# Reshaping a minibinder against an Aha1 family protein

How can a small helical protein cover a greasy, aromatic pocket while satisfying the charged side chains around its rim? That is the problem posed by this Activator of Hsp90 ATPase 1 family protein from Beijerinckia indica.

Target sequence: MTEETKPTRNIVAETDVPFPIEQVWRAITDSEYIALWFMKNDLKPEFGHKFTFRSRPIERWDGEFQCQVLDVEENQKISYTWKGGHQELKGFGHFIDTMAIWTLTPNADGSTHVRFEHEGFDMSEEMDGCFEAMSKGSQSILRTLNKMMPDFVEEWATTNS

Starting binder: RRRREWRERFEELADRLLAKLKAKGGKDGVSAEEVFEIIEEVVEEFDDDDDDVYDMLWMLLYMGLGPFLNEQ

Folding the sequences together gives this model.
């Protein structure tokens, strides 16, 4: 057996959002709304677009994830690189070079199935705690999206005339 | 209105979480187990029946607010 690449593990989180796919798509691709429920950013759903997700600075890291859009299929899929941290830090602050993937599928009842993946995490035992924490964070991301969607849809309904 | 309250609460939790992480972690950082304990501690401090605090705290860790400098 030949080792050509470093083995990695992936996070997968899934949920159903009781709103049409176009509304869910807006919540995960419109930078203004992403900033309300997730992180400050300058995302545009355009192949090759470079942007940042911005958190609070910590020791020796400016709190910014460097991202580049890799796939965009309107109302269906968006993916982008997720590079952040500092190479000399350990744990969460340590540099990761991963990819986030959102996949939306319409359900028969008019709701939307959301699959969020975060790929490329190191398999080392030293990363186990961080991987588990980020796995919980991915579940919380989806629950938060679900909690905020009614407010977004209500706002959009009052401004769409 | 609701989104303003969500953002204000999110920022308050970020400040609280960061303060606890700094108080717990010296130059060696905070272990994953200690982070889990801190999360539970903050959740108990808020009277929130729908677990918004829990989700906000784990999202904040996802965003890199909880560096682990030592995992031994």
């Amino acid at each position: 057996m030949t080792e050509e690449t470093k083995p990695t593990r992936n996070i997968v989180a899934e949920t159903d959002v009781p709103f049409p796919i176009e509304q869910v798509w807006r919540a995960i691709t419109d930078s203004e709304y992403i900033a309300l429920w997730f992180m400050k950013n300058d995302l545009k759903p355009e192949f090759g677009h470079k942007f940042t997700f911005r958190s609070r600075p910590i020791e020796r890291w400016d709190g910014e994830f460097q991202c580049q859009v890799l796939d965009v299929e309107e109302n269906q899929k968006i993916s982008y690189t997720w590079k952040g941290g500092h190479q000399e830090l350990k744990g969460f602050g340590h540099f990761i070079d991963t990819m986030a993937i959102w996949t939306l599928t319409p359900n028969a009842d008019g709701s939307t199935h959301v699959r969020f993946e975060h790929e490329g995490f190191d398999m080392s035992e030293e990363m186990d705690g961080c991987f588990e924490a980020m796995s919980k964070g991915s579940q919380s991301i989806l629950r938060t999206l679900n909690k905020m969607m009614p407010d977004f849809v209500e706002e959009w309904a009052t401004t769409n005339s | 209105r609701r989104r303003r309250e969500w953002r204000e609460r999110f920022e308050e939790l970020a400040d609280r979480l960061l303060a606890k992480l700094k108080a717990k972690g010296g130059k060696d950082g905070v272990s994953a187990e200690e982070v889990f304990e801190i999360i539970e501690e903050v959740v108990e401090e808020f009277d929130d029946d729908d677990d918004d605090v829990y989700d906000m705290l784990w999202m904040l860790l996802y965003m890199g607010l909880g560096p682990f400098l030592n995992e031994q």

All structures and outcomes here are computed, with nothing measured at the bench. Each variant is built on the running best and compared with it. Substitutions are always in the binder, and the contact partners named are the target's.

## 1. M59I, Y62I and L65R

Binder M59 touches target F38, S140, I141 and T144, while L65 rests on R56. Y62 sits among target F38, W82 and F116 and hydrogen-bonds to H118. What do two isoleucines and an arginine do?

Result: The variant ranks far worse and cannot be placed reliably on the target. Lost aromatic packing or a positive charge beside target R56 could be responsible.

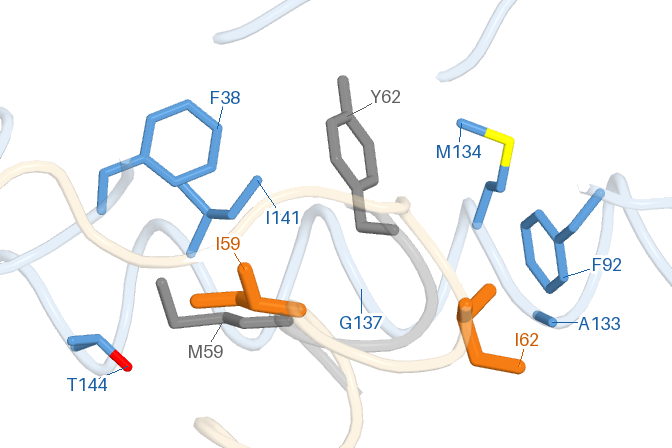
Y62I and M59I overlaid on the earlier pose near target F38 and I141, with old side chains gray, new ones orange and target residues blue. Throughout, dashed lines are the polar contacts of just the one model drawn; a bond that most other predictions lack is treated as absent in the text.

## 2. D52E, L65Y and L69F

Binder D52 pairs with target K147, and loop residues L65 and L69 touch R56 and L89. Do larger side chains matter here?

Result: The ranking hardly moves, so the starting design stays. Each keeps its partner and Y65 adds target S55, suggesting that the extra bulk mostly repeats existing interactions.

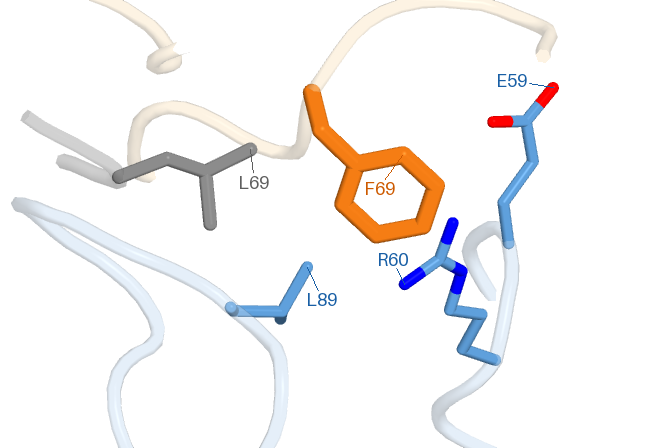
L69F near target R60 and L89, with the old binder overlaid on the new pose.

## 3. Y54F and Y62W

In the binder's third helix, Y54 grazes target K136, S140 and R143, while Y62 occupies the pocket. How do different aromatic rings fare?

Result: Predicted affinity is lower. W62 keeps the pocket contacts but hydrogen-bonds to target S138 instead of H118, possibly a poorer match. F54 may also contribute.

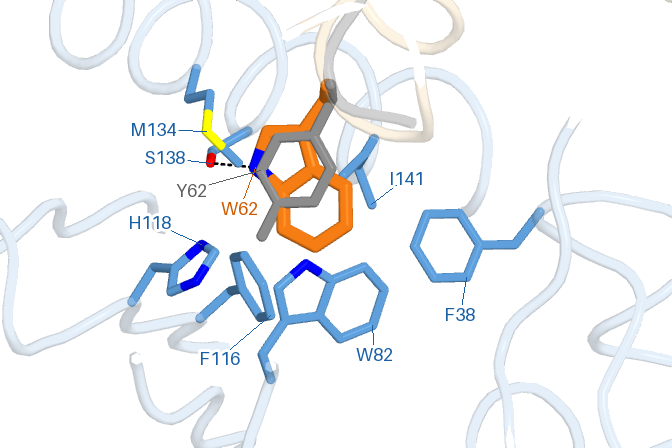
Y62W among target W82, H118 and S138.

## 4. R3P and G66I

Binder R3, early in the first helix, touches target L36 and pairs with E155. Loop residue G66 skims F92. What happens with proline and isoleucine?

Result: This variant ranks better and becomes the running best. P3 lies against target D151 and F152, binder R4 takes over L36 and E155, and binder R7 hydrogen-bonds to the F38 backbone. I66 makes only glancing contacts, so the helix may matter more, though neither substitution is tested alone.

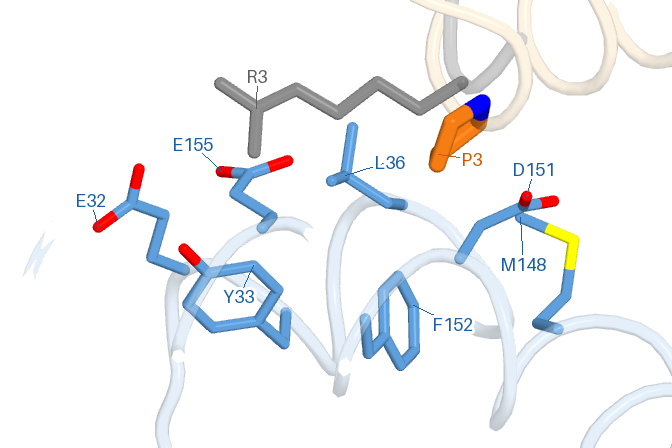
R3P near target L36, F152 and E155.

## 5. Y62I and M63L

Beside the binder's pocket tyrosine, M63 touches target F38 and M39 and makes a backbone hydrogen bond to S55. Can branched aliphatic side chains serve at both positions?

Result: The pair ranks worse. I62 no longer reaches target F38, W82, F116 or H118, and L63 loses the S55 bond. The pocket is probably underfilled.

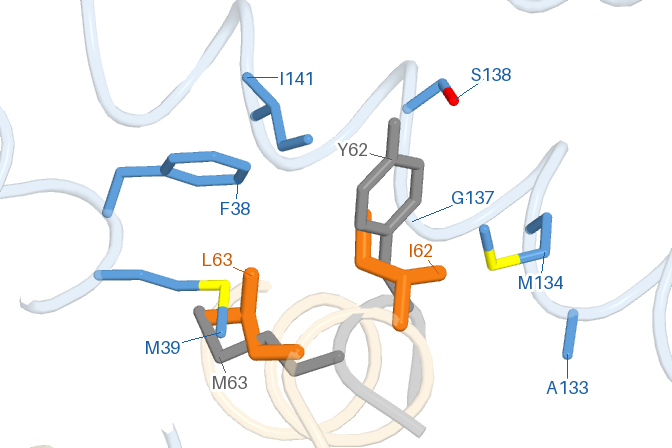
Y62I and M63L near target F38, M39 and M134.

## 6. R1L and L69Q

Binder R1 has no consistent partner, and L69 leans on target L89. What if the first turns greasy and the second polar?

Result: Predicted affinity is essentially unchanged, and neither is kept. L1 brushes target D151 and Q69 finds no lasting contact, suggesting that the L89 contact is worth little.

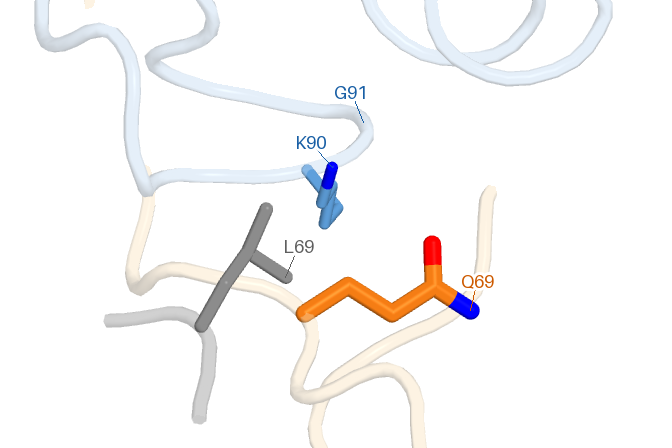
L69Q near target K90 and G91, with the old binder overlaid on the new pose.

## 7. M63N, P67A and E71A

Binder M63 lies against target F38 and M39, while P67 and E71 only graze I58 and R60. What do an amide and two alanines change?

Result: Predicted affinity is higher, and all three carry forward. N63 keeps methionine's contacts and adds a hydrogen bond to the target F38 backbone. A67 touches target W61 and bonds backbone to backbone with G93, plausibly using the NH that proline lacks. A71 stays peripheral.

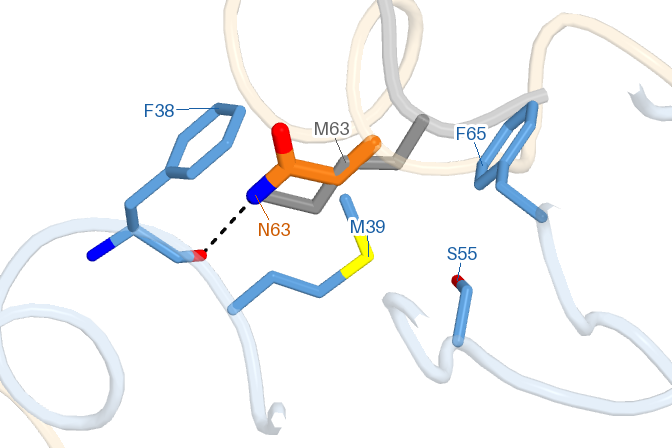
M63N beside target F38, M39 and S55.

## 8. M59I, I66V and N70K

Binder M59 touches target F38, I141 and T144, I66 now meets C130 and A133, and N70 rests on G91. How does the interface take these substitutions?

Result: The trio ranks better and joins the running best. I59 sits against target S140, I141 and T144, V66 meets C130 and M134, and K70 lies loosely near E126. Compact branched side chains may fit this helical face more neatly, but the credit cannot be divided.

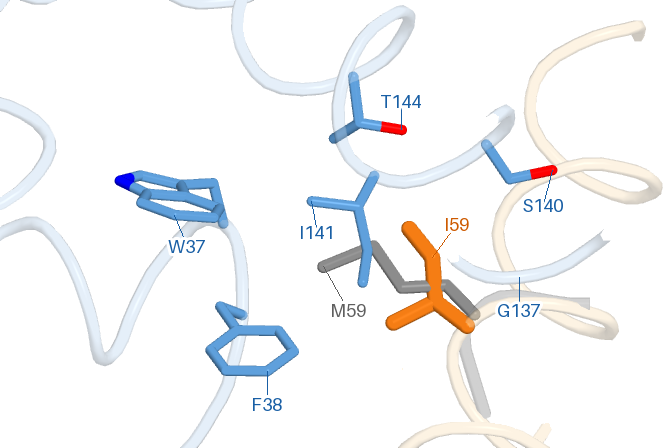
M59I against target S140, I141 and T144.

## 9. E11D, Y62H and L69V

Binder E11 pairs with target R56, Y62 bonds to H118, and L69 now shares a backbone hydrogen bond with G93. Can smaller relatives do these jobs?

Result: Together they rank worse. All three interactions disappear, and H62 also loses target F116. Shorter reach is a likely cause at positions 11 and 62.

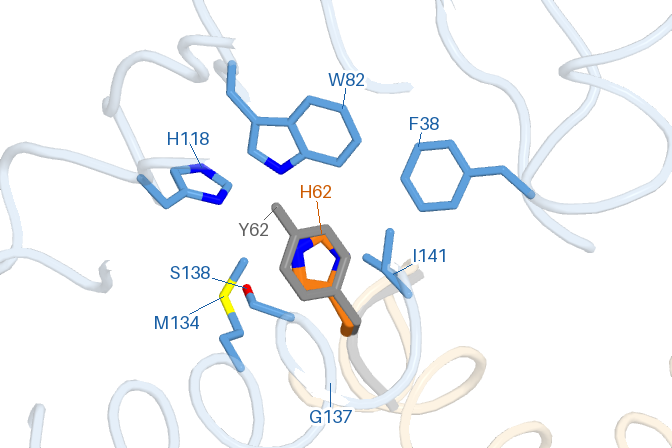
Y62H among target F38, W82 and H118.

## 10. K27D and A71G

Binder K27 skims target K90 and F92, and A71 hovers near G91, G93 and H94. What follows from reversing a charge and removing a methyl group?

Result: The ranking is level, and the running best stands. D27 approaches the like-charged target E59, while G71 remains loosely engaged. Both may be too peripheral for these changes to register.

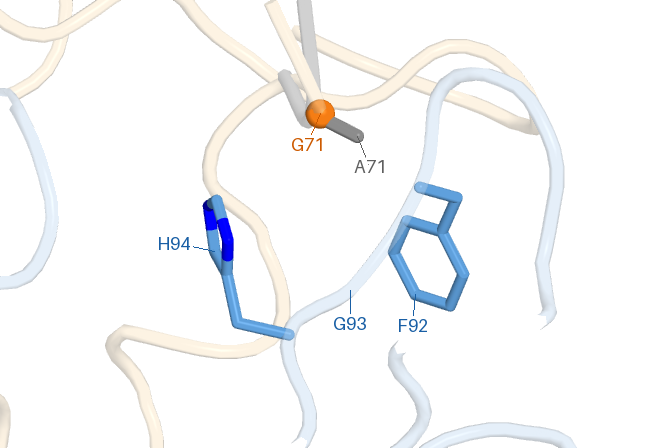
A71G near target F92, G93 and H94.

## 11. D51A and A67L

Binder D51 brushes target K147, while A67 touches I58 and W61. What comes of trimming one and enlarging the other?

Result: Predicted affinity rises, and both are kept. L67 retains the G93 backbone bond and nestles among target W61, G85, H94 and I96. Filling this recess is the likelier explanation, although A51 also removes a charge from an acidic stretch of the binder.

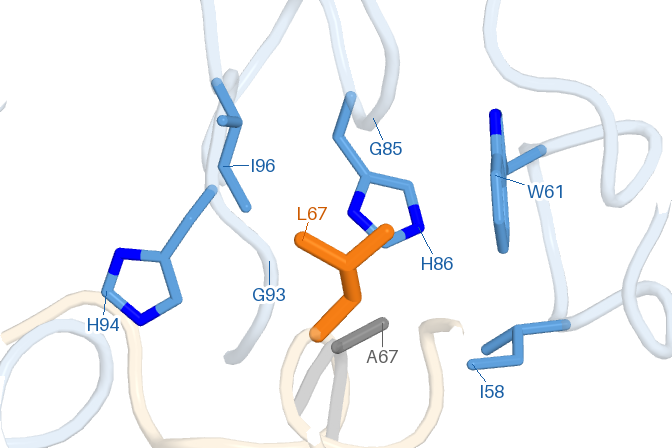
A67L among target W61, H94 and I96.

## 12. L65P and L67A

Binder L65 rests on target I58, and L67 occupies the recess by W61. How does the loop respond to proline and alanine?

Result: It ranks worse. P65 only grazes target S55 and I58, while A67 trades the recess and the G93 bond for F92. Lost packing and a constrained backbone could both contribute.

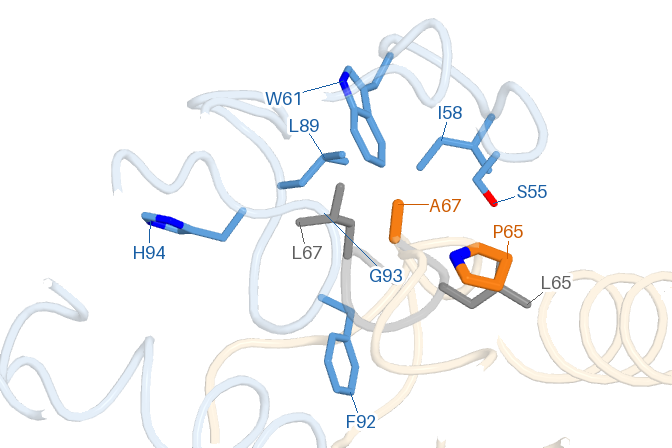
L67A and L65P near target I58, W61 and F92.

## 13. R2A, I59T and L67K

Binder R2 scarcely reaches target D151, whereas I59 and L67 cover nonpolar surface at I141 and W61. What do alanine and two polar replacements bring?

Result: Predicted affinity falls. A2 has no steady partner, T59 hydrogen-bonds to target T144 but loses isoleucine's packing, and K67 bonds to the H94 backbone. These bonds may not repay the cost of taking polar groups out of water.

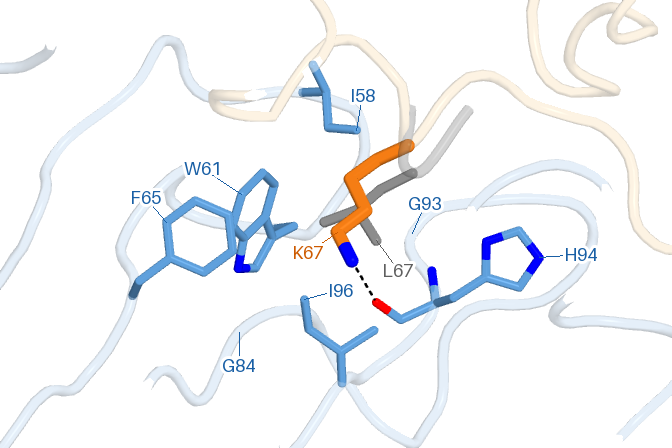
L67K among target W61, F65 and H94.

## 14. A14M and K27L

Binder A14 sits against target R56, and K27 lightly touches K90, G91 and F92. What does more hydrophobic surface do here?

Result: The variant ranks worse. M14 still meets target R56 and L27 reaches I58 and E59, but binder E11 loses its backbone bond to R56 and binder D28 nears E59. Crowding or charge repulsion may outweigh the added packing.

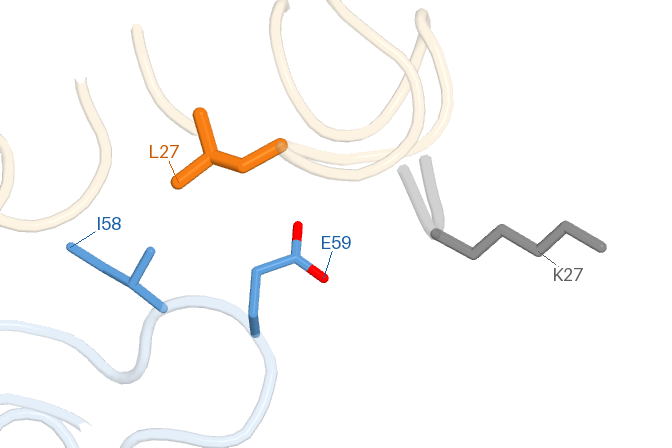
K27L beside target I58 and E59, with the old binder overlaid on the new pose.

## 15. D15V and D55W

Binder D15 forms a salt bridge with target R56. D55 pairs with R143 and K147 and hydrogen-bonds to S140. Can nonpolar packing stand in for charge?

Result: Predicted affinity is far lower. The pose shifts, with V15 against target R56 and W55 against A133 and K136. Both positions lose their salt bridges, which probably helped align the helices.

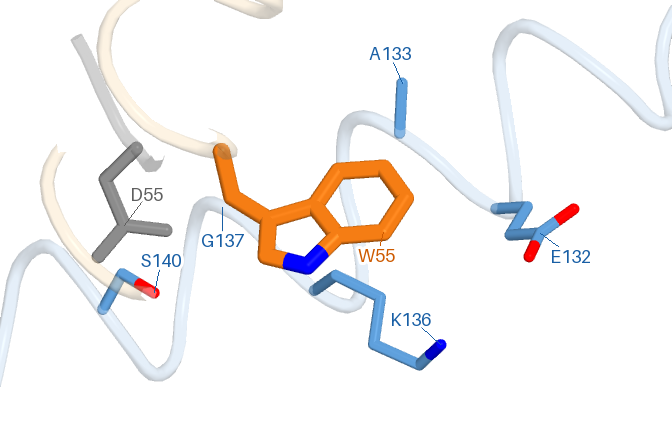
D55W near target A133, K136 and S140, with the old binder overlaid on the new pose.

## 16. Y62Q and G64L

Binder Y62 fills the aromatic pocket, and G64 skirts target S55, I58, W61 and F65. What happens with glutamine and leucine?

Result: This pair ranks worse. The binder shifts, Q62 bonds to target S138 but loses the aromatic partners, and L64 makes a backbone bond with G93. Removing the ring probably hurts, and replacing glycine may reroute the loop.

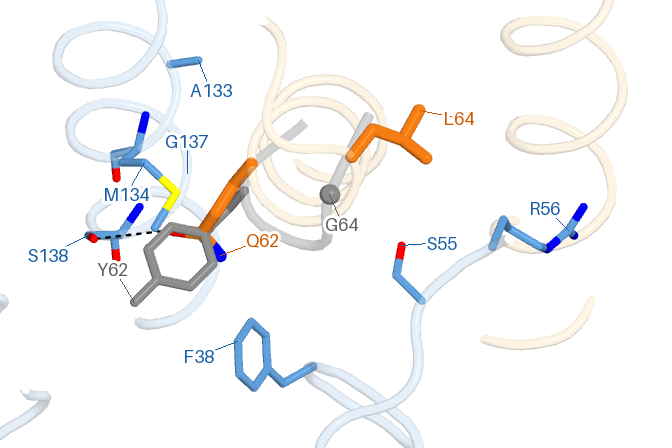
Y62Q and G64L near target F38, S55 and S138.

## What this target wants

The best design is variant 11, which ranks far better than the start and has a confidently modelled interface.

Final binder: RRPREWRERFEELADRLLAKLKAKGGKDGVSAEEVFEIIEEVVEEFDDDDADVYDMLWILLYNGLVLFLKAQ

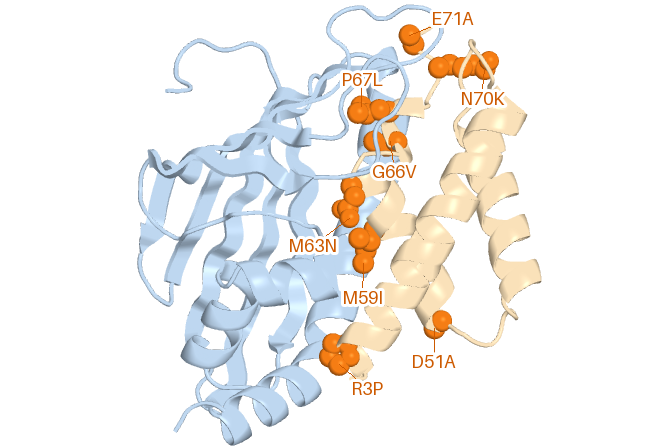
The final complex, with the target pale blue, the binder pale orange and side chains that differ from the start as orange spheres.

The predictions favor tyrosine at binder position 62, filling the aromatic pocket and bonding to target H118. Around it, they favor branched nonpolar side chains at 59 and 66, asparagine at 63 to reach the target F38 backbone, and leucine at 67 beside target W61. At the rim, binder E11 and D15 pair with target R56, and binder D52 and D55 serve the target's R143 and K147 patch. Binder P3 and R4 meet target F152 and E155, respectively.

Because substitutions come in groups, each preference is an inference. The modelled outcomes argue against replacing the pocket tyrosine, putting polar groups at 59 and 67, shrinking the loop leucines at 65 and 67, or trading the rim's salt bridges for hydrophobic bulk.